# Designing a nanobody against Phage Tail protein X

The target was Phage Tail protein X from Desulfovibrio: MAAKTYRTVQGDAWDSIAYKLWAKEHFMHYLMAANPAHLDILVFTAGIELSVPALPVSSTTTEGLPPWMQ

The starting nanobody, numbered sequentially along its chain, was: QVQLVESGGGLVQAGGSLRLSCAASGFLSELYFYRWYRQAPGKEREWVAAITNIGDAAYYADSVKGRFTISRDNAKNTVYLQMNSLKPEDTAVYYCNVLELLSPRSSRSYWGQGTQVTVSA

Predicted complex (target, then binder):
Amino acid sequence: MAAKTYRTVQGDAWDSIAYKLWAKEHFMHYLMAANPAHLDILVFTAGIELSVPALPVSSTTTEGLPPWMQ
Amino acid sequence: QVQLVESGGGLVQAGGSLRLSCAASGFLSELYFYRWYRQAPGKEREWVAAITNIGDAAYYADSVKGRFTISRDNAKNTVYLQMNSLKPEDTAVYYCNVLELLSPRSSRSYWGQGTQVTVSA
């Protein structure tokens, strides 16, 4: 499980960080799920450490996602 | 419009267990997170646990890991917090919370009324 982390830069958002990590903005919900203590932050300041989860092996589905993530 | 009602709080001795429930009513979008928070007298509200509506991953504050378990019942729109091995320092009002994501940059938060948990030495 390990402690893979991402340290934010000024102006990061959940979708832009997901793009930096995985080249997929719509994976932001994986990142958010792994960081529930920070969920009230929508635009980050620099220096916040986020846990980076392992991606599901086969998950690329958009089923159950909001319209703006499809 | 979303309403959250907590129940299951009470007085318990150290080492005991309680299960809190949070029943949700109203409409939620397709992406939201259930959270439990607590607030002890004279302290700031602190996050305790979270679970998503998409997937089954559950997350915990370090102070409760191994003792508390968050779960949800999809059929009943209900989330639970099973609290085992309770300590006097767990004494607090426990709040259910839902964070609903409307877009990448827009969210809404809903809070329940809170339920008192008191752990006697």

Nothing here was measured; every structure and every effect on binding is a prediction.

## Across the binder's loops

According to the structural model, F33Y with P104F decreased binding relative to the starting nanobody, the first baseline. These mutations added a hydroxyl in CDR1 and an aromatic ring in CDR3. Neither sequence settled reliably on the target, so contacts could not explain the decline.

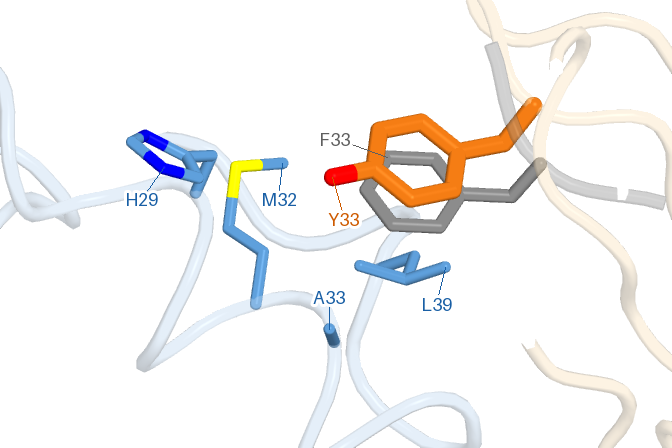
Binder mutation F33Y with target H29, M32, A33 and L39, showing the old side chain in gray, the new in orange and target residues in blue. In every panel, a dashed line is a polar contact in that particular model; only those that persist from model to model count as bonds in the text.

For the E30D and S106R variant, the interface was predicted to bind about the same. A shorter acid in CDR1 and an extra positive charge in CDR3 left the nanobody's position uncertain.

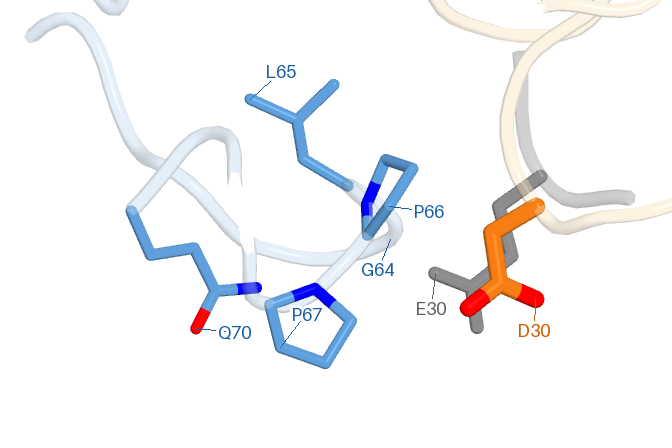
Binder mutation E30D with target G64, L65, P66, P67 and Q70.

Given A50V, L102H, R105A and S107V, the model expected diminished binding. This design enlarged a CDR2 side chain and traded away a leucine and a positive charge in CDR3, but gave no dependable complex to interpret.

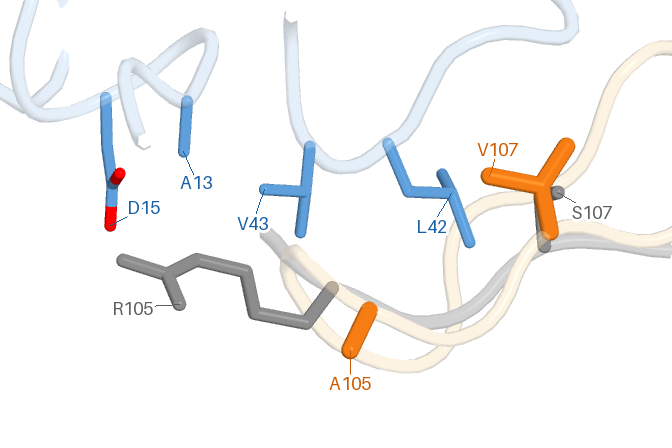
Binder mutations R105A and S107V with target A13, D15, L42 and V43.

Under E30D, Y34N, G55D and S107R, predicted affinity held roughly steady. Polar replacements in all three loops still defined no binding site.

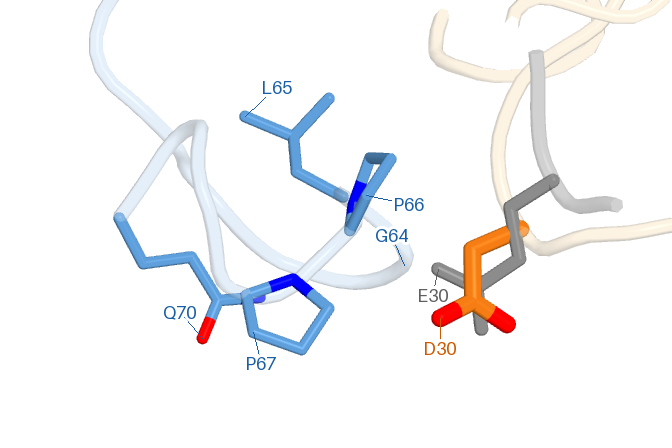
Binder mutation E30D with target residues G64 to P67 and Q70.

With E30S, F33Y, S106R and S107Q, modelled binding barely moved. CDR1 lost an acid and CDR3 gained longer polar side chains, yet the placement stayed unresolved.

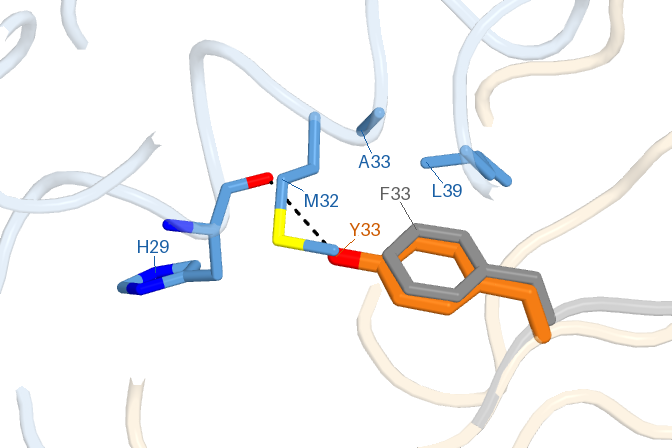
Binder mutation F33Y beside target H29, M32, A33 and L39.

The structural model indicated that L31N, T52F, L99F and R108E decreased binding. The design exchanged a CDR1 leucine for an amide, added two rings and reversed a CDR3 charge, with no trustworthy contacts to point to a cause. The starting sequence remained the baseline.

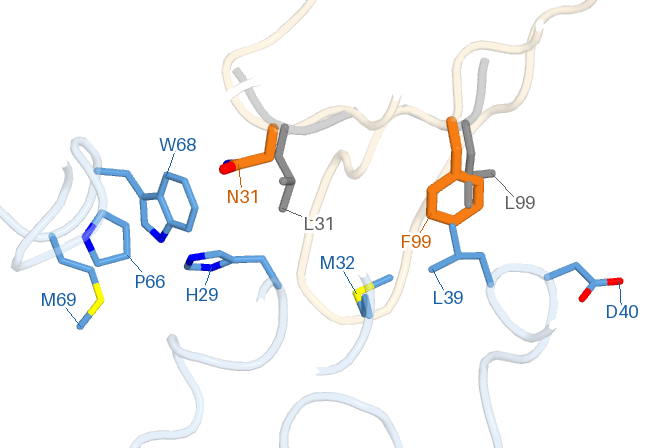
Binder mutations L31N and L99F with target H29, M32, L39, D40, P66, W68 and M69.

## CDR1 and CDR2

For the E30G, F33Y, Y34M and G55I variant, the interface was predicted to bind better, and this design became the baseline. The nanobody now took a defined position against a helical face of the target. Its Y33 hydrogen-bonded to the backbone of target H29 and rested against M32, A33 and L39. Tyrosine suits such a spot, offering a ring for nonpolar side chains and a hydroxyl for the backbone.

In CDR2, I55 covered target Y30, A33 and A34, adding a hydrophobic side chain where glycine had none. Binder G30 only grazed target P67, and M34 made no lasting contact. F33Y had appeared twice before without settling the complex, so the gain presumably depended on the other mutations or on the combination.

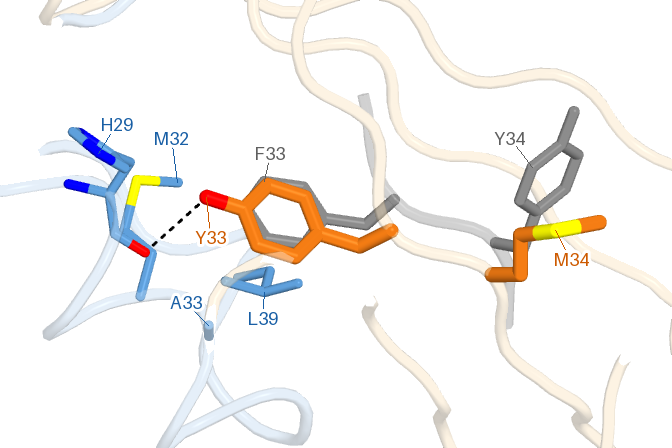
Binder mutations F33Y and Y34M with target H29, M32, A33 and L39.

Given I55E, A57L, L99I and R108E, the model expected weaker binding, and the defined placement was lost. Binder I55 had covered target Y30, A33 and A34, a largely nonpolar patch where burying glutamate would plausibly be costly. Binder L99 had touched target L39, while A57 and R108 had no stable partners. Any of the four could have contributed.

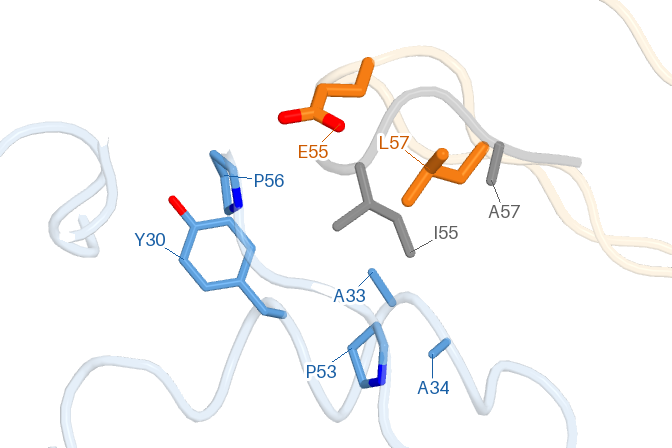
Binder mutations I55E and A57L laid onto the baseline's pose, with target Y30, A33, A34, P53 and P56.

## CDR3 and the neighboring loops

Under T52D and P104F, computed affinity stayed about level, so the baseline stood. Binder D52 touched target A33, just as threonine had. In CDR3, F104 kept proline's contacts with target D15, M28 and W68 and also reached E25.

Elsewhere, binder L31 gained target M69, and binder I54 moved from target Y30 and A33 to G64 and L65. Binder I55 also lost target A33, so the gains and losses may have cancelled.

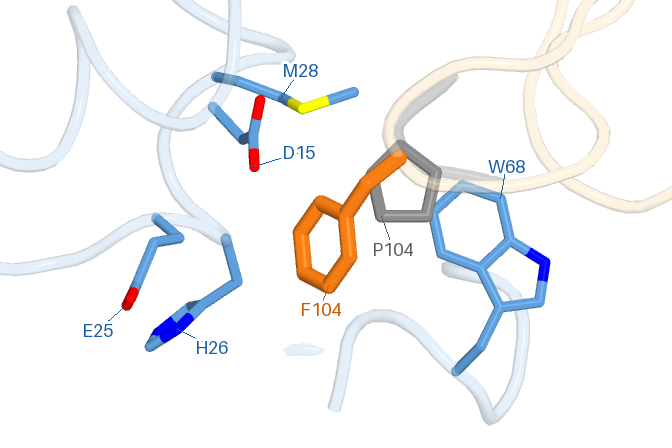
Binder mutation P104F with target D15, E25, H26, M28 and W68.

With L31F, Y33E, R35D and R105Y, predicted binding weakened sharply and the complex was no longer well defined. Binder R35 had formed a salt bridge with target D40, hydrogen-bonded to the P36 backbone and touched L39. Binder R105 had paired with target D15. The design removed both salt bridges and risked setting one acid against another.

It also replaced the binder's Y33 ring with a charge and enlarged L31, which had nestled against target H29, P66 and P67. The lost charge pairing was a likely factor, though it was not tested separately.

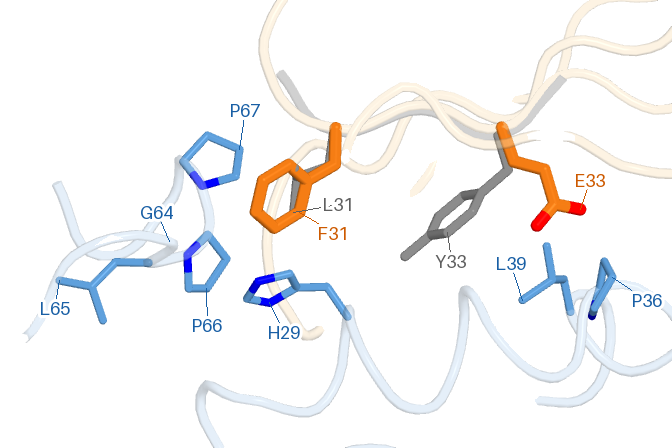
Binder mutations Y33E and L31F laid onto the baseline's pose, with target H29, P36, L39 and G64 to P67.

According to the model, Y33F, L99V, L101N and S103M greatly decreased binding, leaving no reliable placement. Y33F removed the hydroxyl available to the target's H29 backbone. Binder L101 had lain against target M28, M32 and W68, a greasy cluster probably ill suited to asparagine. The other mutations shortened a side chain touching target L39 and enlarged one that had just brushed W68.

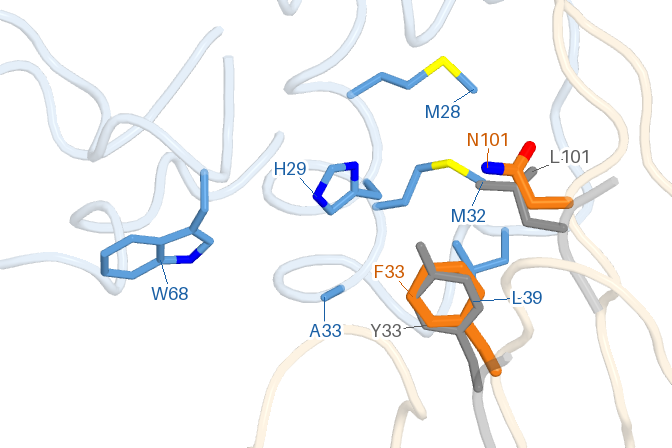
Binder mutations Y33F and L101N with target M28, H29, M32, A33, L39 and W68.

For the T52I, L102Y, S103G and P104L variant, the interface was predicted to bind far worse, again without a settled position. Binder T52 had touched target A33, L102 and S103 had skimmed target W68, and P104 had met target D15, M28 and W68. Adding glycine while removing proline may have loosened CDR3. However, phenylalanine had been tolerated at 104, so losing proline was an incomplete explanation.

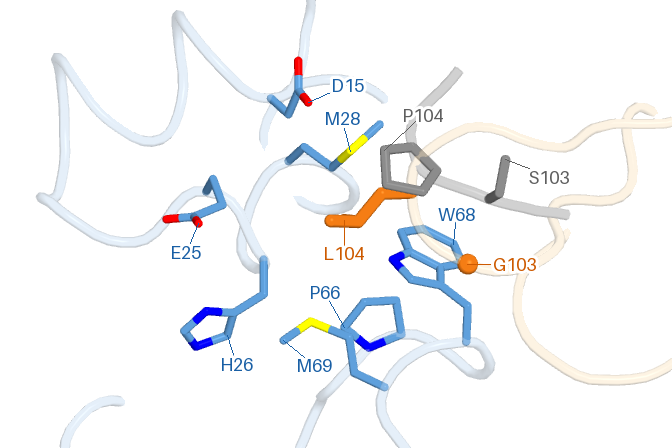
Binder mutations P104L and S103G laid onto the baseline's pose, with target D15, E25, H26, M28, P66, W68 and M69.

## Positions near the target's helical face and C-terminal loop

Given Y33F and T52F, the model expected diminished binding and could no longer place the nanobody with confidence. Phenylalanine at 33 could not make tyrosine's hydrogen bond to target H29, and a ring at 52 may have crowded target A33. Both designs that restored F33 fared worse, which suggested a role for the hydroxyl without isolating it.

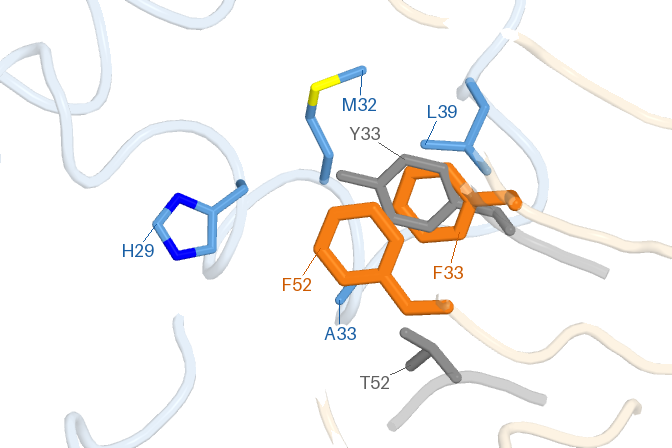
Binder mutations Y33F and T52F with target H29, M32, A33 and L39.

Under G30S and A57L, predicted affinity fell steeply and the placement became uncertain. The old contacts explained little, since binder G30 had only brushed target P67 and A57 had no regular partner. Glycine may have permitted a backbone shape that CDR1 needed, or leucine may have disturbed CDR2. A57L had also appeared in an earlier design that lost its position.

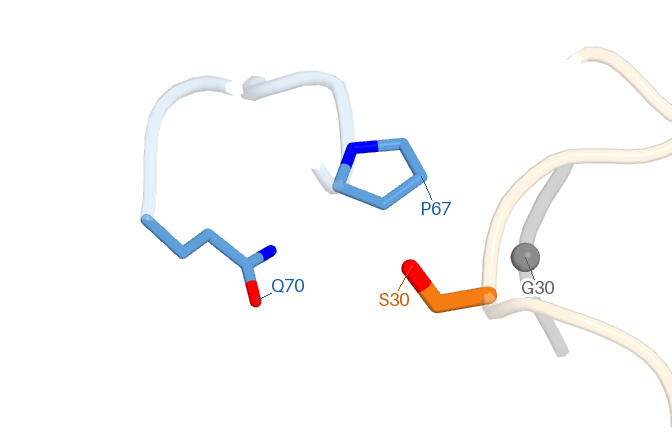
Binder mutation G30S with target P67 and Q70.

With L31I, L99I, P104F and S107Q, modelled binding improved, and this design became the baseline. Binder I31 kept target H29 and P66 while exchanging P67 for L65 and M69, both good hydrophobic partners. Binder I99 touched target L39 as leucine had. The broad ring of F104 retained target D15, M28 and W68 and added E25 and H26.

Binder S107 had made no consistent contact, but the longer Q107 hydrogen-bonded to the target's L39 backbone and leaned on L42. Binder R105 also gained packing against target A13 and D15, while I54 lost target Y30 and A33, and I55 lost target A33. P104F had brought no net gain alongside T52D, so the new ring could not be credited alone.

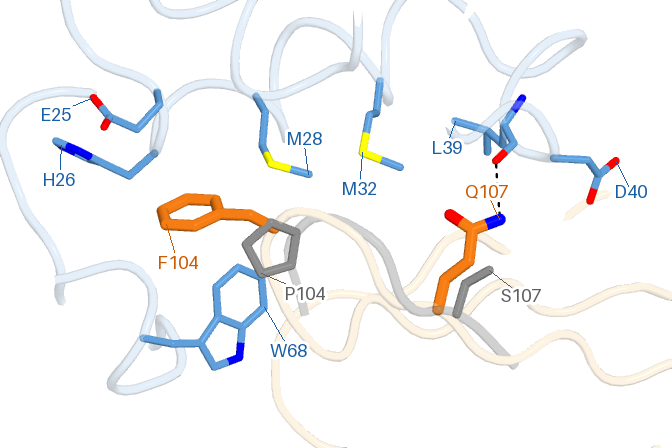
Binder mutations P104F and S107Q with target E25, H26, M28, M32, L39, D40 and W68.

The structural model indicated that T52D with A58P increased binding, and both were carried forward. Binder D52 kept threonine's contact with target A33, and neither alanine nor proline at 58 engaged the target steadily. The new contacts arose nearby, where binder I54 reached target L65 and I55 reached target H29. Proline restricts the backbone, so the pair may have helped by shaping CDR2. T52D had earlier been part of a neutral design, and its own contribution remained unclear.

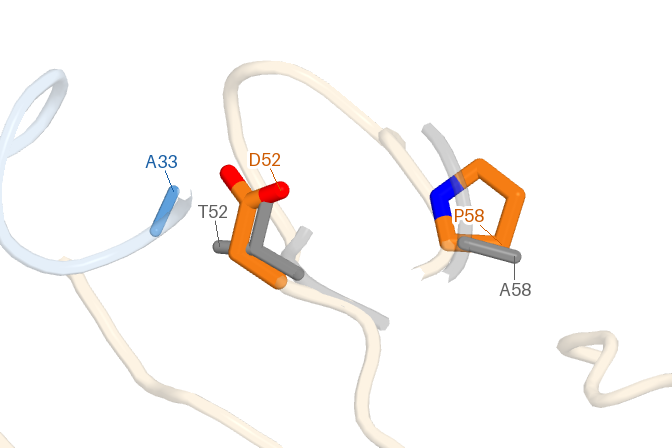
Binder mutations T52D and A58P with target A33.

## The whole interface

That design was the best overall, combining E30G, L31I, F33Y, Y34M, T52D, G55I, A58P, L99I, P104F and S107Q. It was predicted to bind far better than the start, although confidence in its interface was only moderate.

Its sequence was: QVQLVESGGGLVQAGGSLRLSCAASGFLSGIYYMRWYRQAPGKEREWVAAIDNIIDAPYYADSVKGRFTISRDNAKNTVYLQMNSLKPEDTAVYYCNVIELLSFRSQRSYWGQGTQVTVSA

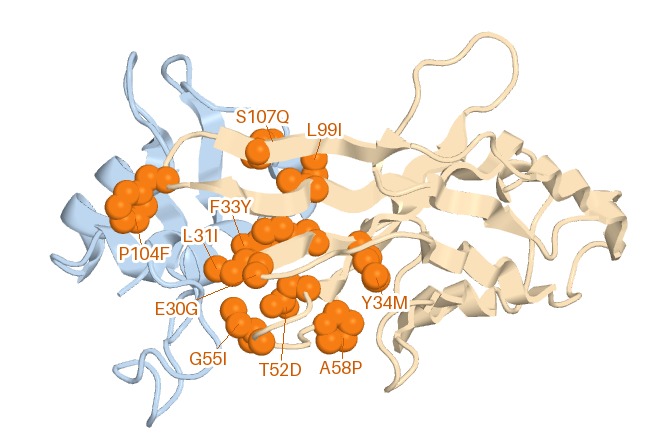
The whole final complex, with the target in pale blue, the binder in pale orange and side chains that differ from the start as orange spheres.

The predictions favored hydrophobic cover for the target's helical face. Binder Y33 supplied a ring for target M32, A33 and L39 and a hydrogen bond to the H29 backbone. Binder I55 covered target H29 and Y30, while W47, A50 and Y59 gathered around target P36. Nonpolar side chains also suited the target's C-terminal loop: binder I31 and I54 met L65, and L101 and F104 met W68 along with helical M28. The backbone of binder L102 added a hydrogen bond to target W68.

Around this packing, the models favored arginines at binder 35 and 105 for target D40 and D15, and glutamine at 107 to reach the target's L39 backbone. Glycine at binder 30 and proline at 58 may have helped through loop shape.

The predictions argued against acids at binder 33, 35 and 55, asparagine at 101, bulky side chains at 52 and 57, and removing the Y33 hydroxyl or the R105 charge. Every design changed several residues at once, so these preferences remained inferences from combinations.